# Designing a minibinder against a DinB-like protein

How does a small helical protein grip a surface where aromatic rings, histidines and charged side chains sit close together? Burying the rings can be rewarding, but burying a polar group without a partner has a cost. That is the problem posed by this DinB-like domain-containing protein from Bacillaceae.

Target: MNQQKETVIENCHHTLEWIENLHNISEEKWRKPIAKGKWTVAEVVGHFIYWDQYFINRIPEIIDESTLTQVDIESVNQEASRESKTKSKEEIFERFHQVREELIQLLQSLDDDLWDQEFHTNNGQYTLYGDLKRLINHDQHHIKQLEHVIY

Starting binder, 77 residues: QKSEEELKRERKEKAERLAAKAKKIAKASGGDPEISSMVKRLEEKIEDFLKKYGDTGTAEELNEAEDELFALYMARN

The two are predicted to dock like this:
């Protein structure tokens, strides 16, 4: 049993449950910018889908000590925003559930000893926890950003 | 297998792309002081990376700069 592995997985479950509690907000709230110049709730949830897929693809590359796939962050965010506008709330929550569960299953499948290793890629030295702290920070940032929608 | 010189060039090119993205965010922010401060710190980190001993910095240092750009995108949205 590895504490870092459990911490990341617990965060992923917490975020999934927390975000899914938004399912019953009105369509008006769902499509309204959270604040002036910020994303809508739909865009934030759609953004989780794309960043979860980013980590799903990245974890094997780190473990295999491969060249890490480079991602243009602005392009990913723009595509997520565009797709959130064309899909229904139900479609977006269904896709988020599916992708987050895939990420959780991947994390659960990793041997505990992998979390104690340093991996040497062309892009630098990584640990799984060091890299996945970005996921935790990302999730917590958006949860705090969205707290006013529920409360 | 990439040579040391190819790796240095790739890291330099990535650092330059990160700096360009940071400048775009600052320009689009309309002078938001929090965003401007974050951009300035990121630009200084990238400049230090590019100037290290007449050579580029390490891949880990570049990863830290990329993490800061990620945080900058989160702060903006």
């Amino acid at each position: 049993m590895n504490q870092q592995k459990e911490t990341v997985i617990e965060n992923c479950h917490h975020t999934l449950e927390w975000i899914e509690n938004l399912h019953n907000i009105s369509e008006e709230k769902w499509r309204k910018p959270i604040a002036k110049g910020k994303w809508t709730v739909a865009e934030v949830v759609g953004h989780f889908i794309y960043w979860d897929q980013y980590f799903i693809n990245r974890i094997p590359e780190i473990i295999d000590e491969s060249t890490l796939t480079q991602v243009d962050i602005e392009s990913v965010n723009q595509e997520a925003s565009r797709e959130s506008k064309t899909k229904s709330k139900e479609e977006i929550f269904e896709r988020f559930h599916q992708v987050r569960e895939e990420l959780i299953q991947l994390l659960q499948s990793l041997d505990d000893d992998l979390w104690d290793q340093e991996f040497h890629t062309n892009n630098g030295q990584y640990t799984l926890y060091g890299d996945l702290k970005r996921l935790i920070n990302h999730d917590q940032h958006h949860i705090k950003q969205l707290e006013h929608v529920i409360y | 297998q990439k040579s040391e010189e190819e790796l240095k060039r790739e890291r330099k090119e990535k650092a330059e792309r990160l700096a360009a993205k940071a400048k775009k965010i600052a320009k689009a922010s309309g002078g938001d002081p929090e965003i401007s401060s974050m951009v300035k710190r990121l630009e200084e980190k990238i400049e230090d990376f590019l100037k290290k001993y007449g050579d580029t910095g390490t891949a880990e240092e570049l990863n830290e700069a990329e993490d800061e750009l990620f945080a900058l995108y989160m702060a903006r949205n």

All structures and binding effects here are computational predictions, with no experimental measurement behind them. Each mutant is built from the running best, initially the starting binder, and compared with it.

## F to W at position 70

The binder's F70, in helix 3, rests against target W51 and H138. Is the mutant predicted to be a better binder, worse, or equivalent?

Result: About equivalent, so F stays. W70 keeps target W51 and trades H138 for Y54, I73 and R134. The larger ring seems to rearrange the packing without improving it.

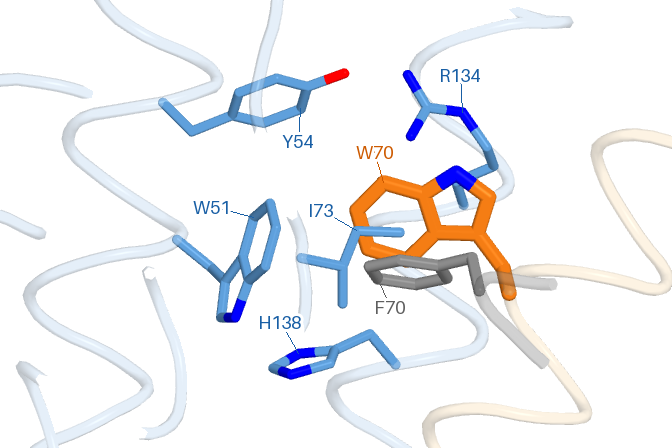
F to W at position 70 (old side chain gray, new orange) beside target W51, Y54, I73, R134 and H138 (blue). In every panel, a dashed line is a polar contact in that particular model; the description keeps to bonds found in a majority of the models.

## K to R at position 21, F to K at position 70

Binder K21, in helix 1, has no lasting target contact, while F70 meets target W51 and H138. Is predicted binding tighter or looser?

Result: Looser, with no reliable placement on the target. A charge among those rings is the likelier culprit, although the substitutions are not separated.

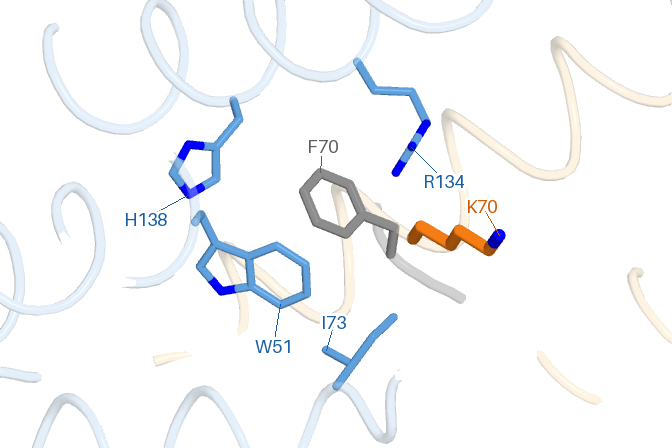
F to K at position 70, with target W51, I73, R134 and H138.

## N to Q at position 63, Y to K at position 73

In helix 3, binder N63 grazes target Y126, and binder Y73 leans on target I73. Is the predicted effect on affinity positive, negative, or null?

Result: Negative, and the binding geometry becomes uncertain. Lysine may cover isoleucine less well than a ring does, but either substitution could be responsible.

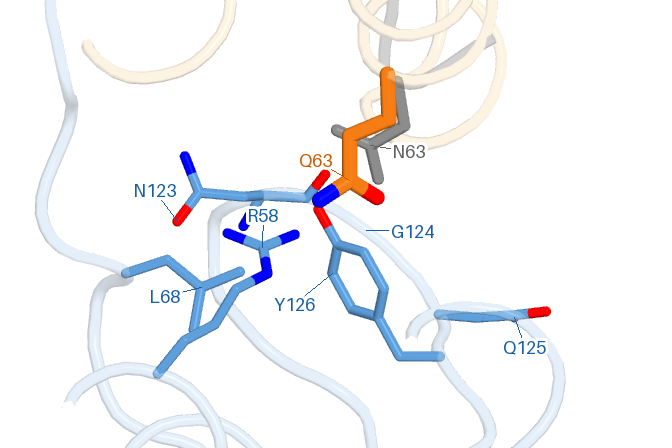
N to Q at position 63, overlaid on the earlier pose, near target R58 and N123 through Y126.

## R to D at position 76

Binder R76, at the end of helix 3, only brushes target K38. Should we expect a better binder, a worse one, or an equivalent?

Result: Predicted to be worse, with no dependable pose. An acid near lysine sounds attractive, and the slight original contact does not explain the loss.

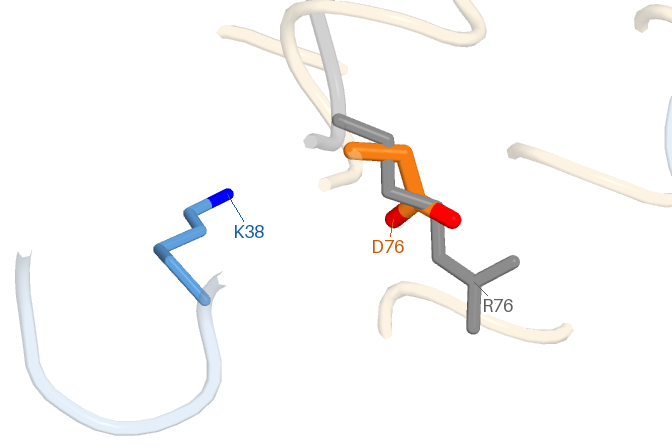
R to D at position 76, with target K38.

## M to P at position 74

Binder M74, in helix 3, lies against target H138 and H141, and its backbone hydrogen-bonds to H141. Does modelled binding tighten or loosen?

Result: It loosens, and no convincing pose emerges. Proline lacks a backbone amide hydrogen and probably distorts the helix.

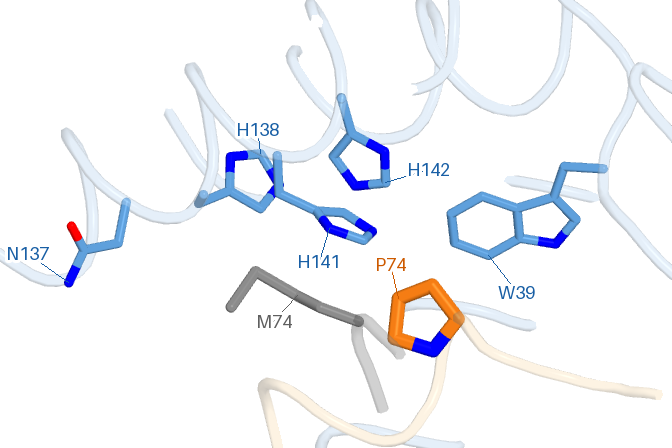
M to P at position 74, overlaid on the earlier pose, with target W39, N137, H138, H141 and H142.

## R to E at position 76

Binder R76 again starts in faint contact with target K38. Is the computed effect on affinity positive, negative, or null?

Result: Negative, again without a trustworthy pose. Both acids fare poorly, suggesting that charge matters here more than length.

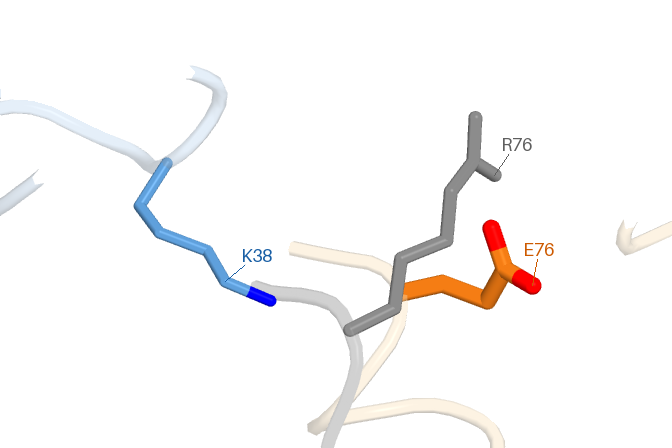
R to E at position 76, with target K38.

## S to T at position 3, M to Q at position 74

Binder S3 sits in a loop with no persistent target contact; M74 touches target H138 and H141. Is the predicted binder better, worse, or equivalent?

Result: Far better, and both substitutions enter the running best. Q74 hydrogen-bonds to target H47 and N77 while still touching H138, and binder K14 now meets target N123. T3 stays unengaged, so an amide satisfying polar partners is the probable, though not isolated, cause.

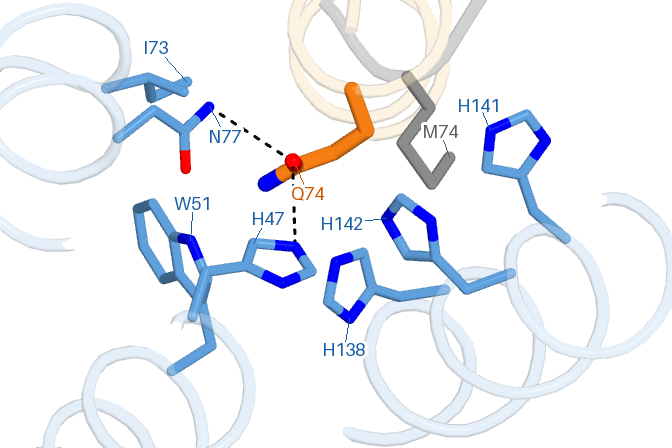
M to Q at position 74, with target H47, W51, I73, N77, H138, H141 and H142.

## R to E at position 17

Binder R17, in helix 1, hydrogen-bonds to target N123. Is binding expected to be tighter or looser?

Result: Looser in the prediction. E17 finds no partner, and binder N63 and E66 lose target Y126, although binder L7 and R11 gain target Q125. The cost may lie in this wider shift as much as in the missing bond.

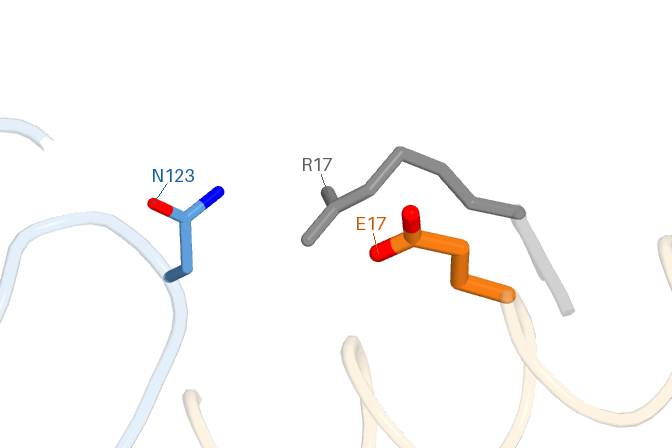
R to E at position 17, with target N123.

## S to T at position 29, R to E at position 41

Neither binder S29 in helix 1 nor R41 in helix 2 holds onto the target. Is the modelled effect on affinity positive, negative, or null?

Result: Negative. Neither replacement engages the target either. Binder K14 loses target N123 as other contacts shuffle, so any cause is presumably indirect.

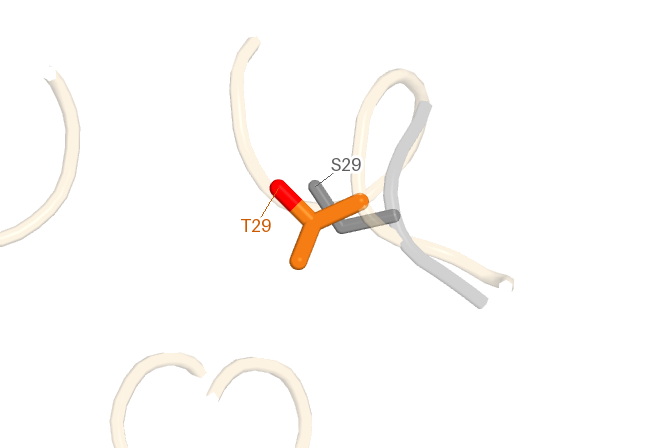
S to T at position 29, with no target residue close enough to draw.

## E to Q at position 10

Binder E10, in helix 1, has no regular target partner. Does the prediction make this mutant better, worse, or equivalent?

Result: Better, and Q10 joins the running best. It hydrogen-bonds to target Q125 and the backbone of T121 and N122, while binder L7 settles against target Q125. Unlike a carboxylate, an amide can donate hydrogen bonds, which likely suits this backbone.

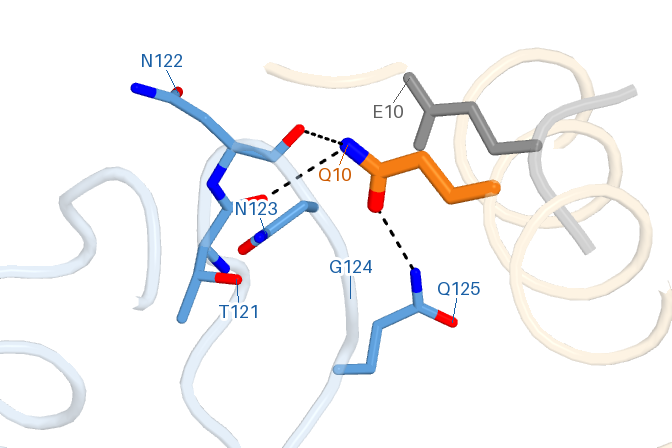
E to Q at position 10, with target T121 through Q125.

## Q to T at position 10, A to Q at position 59

Binder Q10 bonds to target T121, N122 and Q125; A59, in helix 3, touches target Q125. Is computed binding tighter or looser?

Result: Looser. T10 makes no lasting contact, Q59 lies against target G124 and Q125, and binder L7 and R11 lose contacts with that strand region. Threonine may be too short, or Q59 may crowd helix 1.

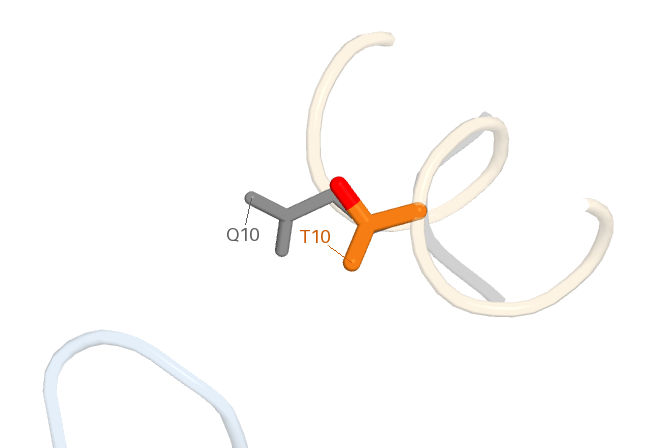
Q to T at position 10, with the old binder overlaid on the new pose and no target residue close enough to draw.

## R to V at position 17, A to Q at position 59, E to A at position 66

Binder R17 bonds to the backbone of target N123, and A59 touches target Q125. Binder E66, in helix 3, forms a salt bridge with target R58 but sits near the like-charged D131. Is the predicted effect on affinity positive, negative, or null?

Result: Strongly negative. V17 and A66 go unpartnered, Q59 meets target G124 and Q125, and binder L7 again loses its packing. Lost polar bonds and crowding may both contribute.

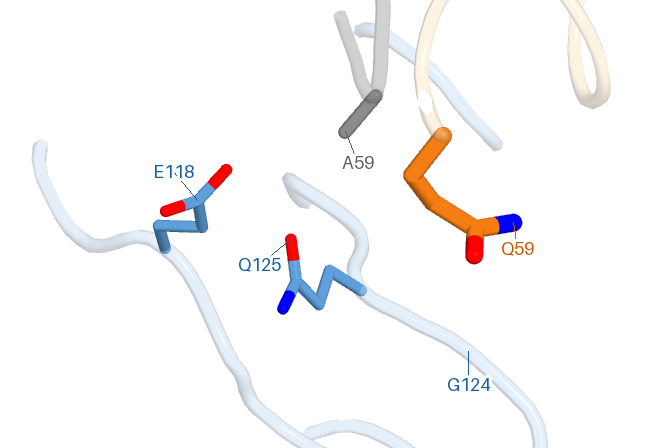
A to Q at position 59, with target E118, G124 and Q125.

## K to D at position 24, A to K at position 59, F to D at position 70

Binder K24, in helix 1, pairs with target D72, and A59 touches target Q125. Binder F70 now nestles among target W51, I73, R134 and H138. Is the modelled binder better, worse, or equivalent?

Result: Far worse. D24 loses its pairing, while K59 and D70 form salt bridges with target E118 and R134, respectively. These apparently cannot repay the lost ring packing, though the blame may be shared.

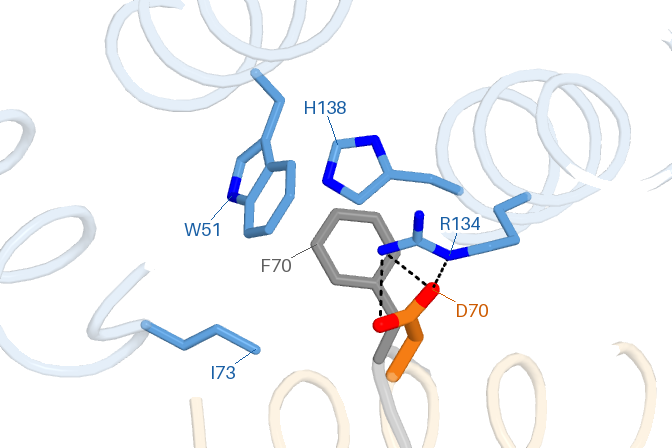
F to D at position 70, with target W51, I73, R134 and H138.

## R to E at position 17, A to S at position 59, A to M at position 71

Binder R17 bonds to the backbone of target N123, A59 touches target Q125, and A71 in helix 3 is unengaged. Is predicted binding tighter or looser?

Result: Tighter, and all three enter the running best. M71 lies across target N137, H138 and H141. S59 hydrogen-bonds to target E118 while keeping Q125, and E17 only skims target Q70. Since E17 alone was unfavorable earlier, the gain plausibly comes from M71 or S59.

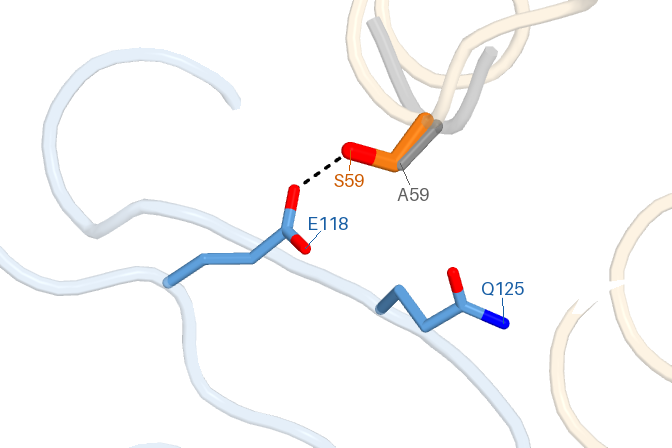
A to S at position 59, with target E118 and Q125.

## F to W at position 70, alongside M71

Binder F70 still contacts target W51, I73, R134 and H138. Is the expected effect on affinity positive, negative, or null?

Result: Negative in the prediction. W70 keeps those partners and adds target F55, but binder E66 loses its hydrogen bond to target Y126. The extra bulk, tolerated earlier, may now nudge the helix.

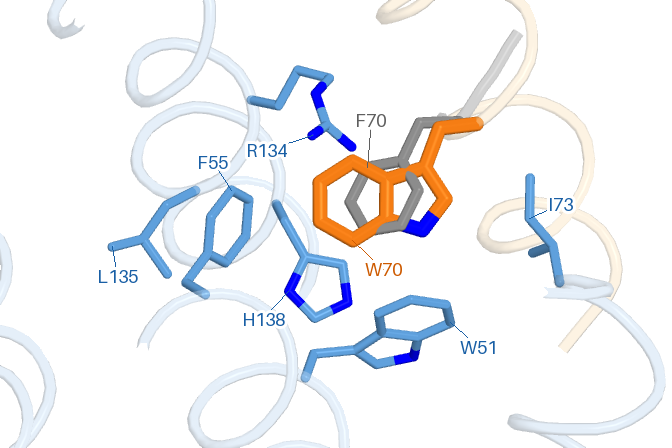
F to W at position 70, with target W51, F55, I73, R134, L135 and H138.

## L to R at position 7, T to K at position 56

Binder L7, in helix 1, packs against target H120 and Q125, its backbone bonding to Q125. Binder T56, in a loop, has no steady partner. Is the computed binder better, worse, or equivalent?

Result: Worse. K56 stays unengaged. R7 keeps the packing and hydrogen-bonds to target H120, but the backbone bond disappears and binder Q10 loses target T121 and G124. Arginine may unsettle its neighbors, though it is not tested alone.

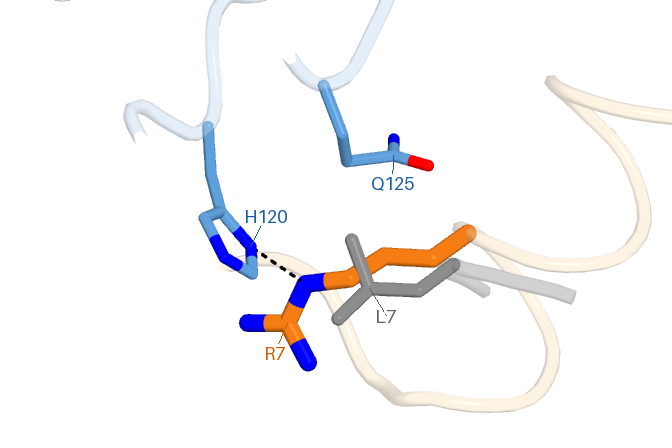
L to R at position 7, with target H120 and Q125.

## What this target wants

The overall best carries T3, Q10, E17, S59, M71 and Q74. It is predicted to bind far better than the start, through a confidently modelled interface.

Final binder: QKTEEELKRQRKEKAEELAAKAKKIAKASGGDPEISSMVKRLEEKIEDFLKKYGDTGTSEELNEAEDELFMLYQARN

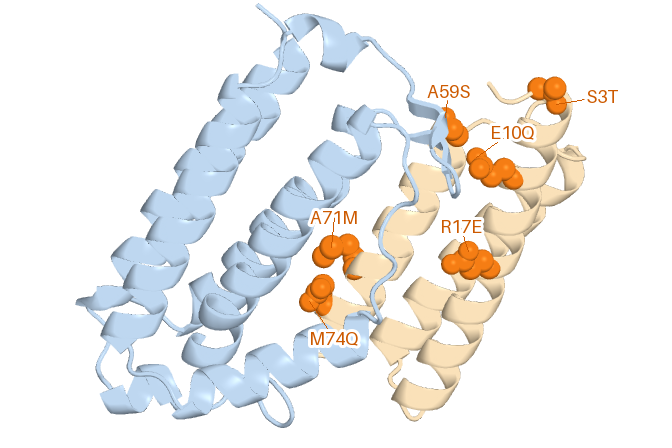
The final complex, target pale blue and binder pale orange, with side chains that differ from the start as orange spheres.

On binder helix 3, the predictions favor phenylalanine at 70 against target W51, I73, R134 and H138, and an amide at 74 for target H47 and N77. They also favor keeping Y73 against target I73, and R76, which ends up paired with target E74. Methionine at 71 over the histidines and a small hydroxyl at 59 beside target E118 are supported only in combination.

On binder helix 1, they favor glutamine at 10 and probably leucine at 7, holding the target's stretch from H120 to Q125.

They disfavor proline at binder position 74, acids at 76 and extra bulk at 70. Mutants with a charge at 70 or a long side chain at 59 also fare poorly, though always alongside other substitutions. Throughout, a new contact appears worthwhile only when it outweighs what it disturbs.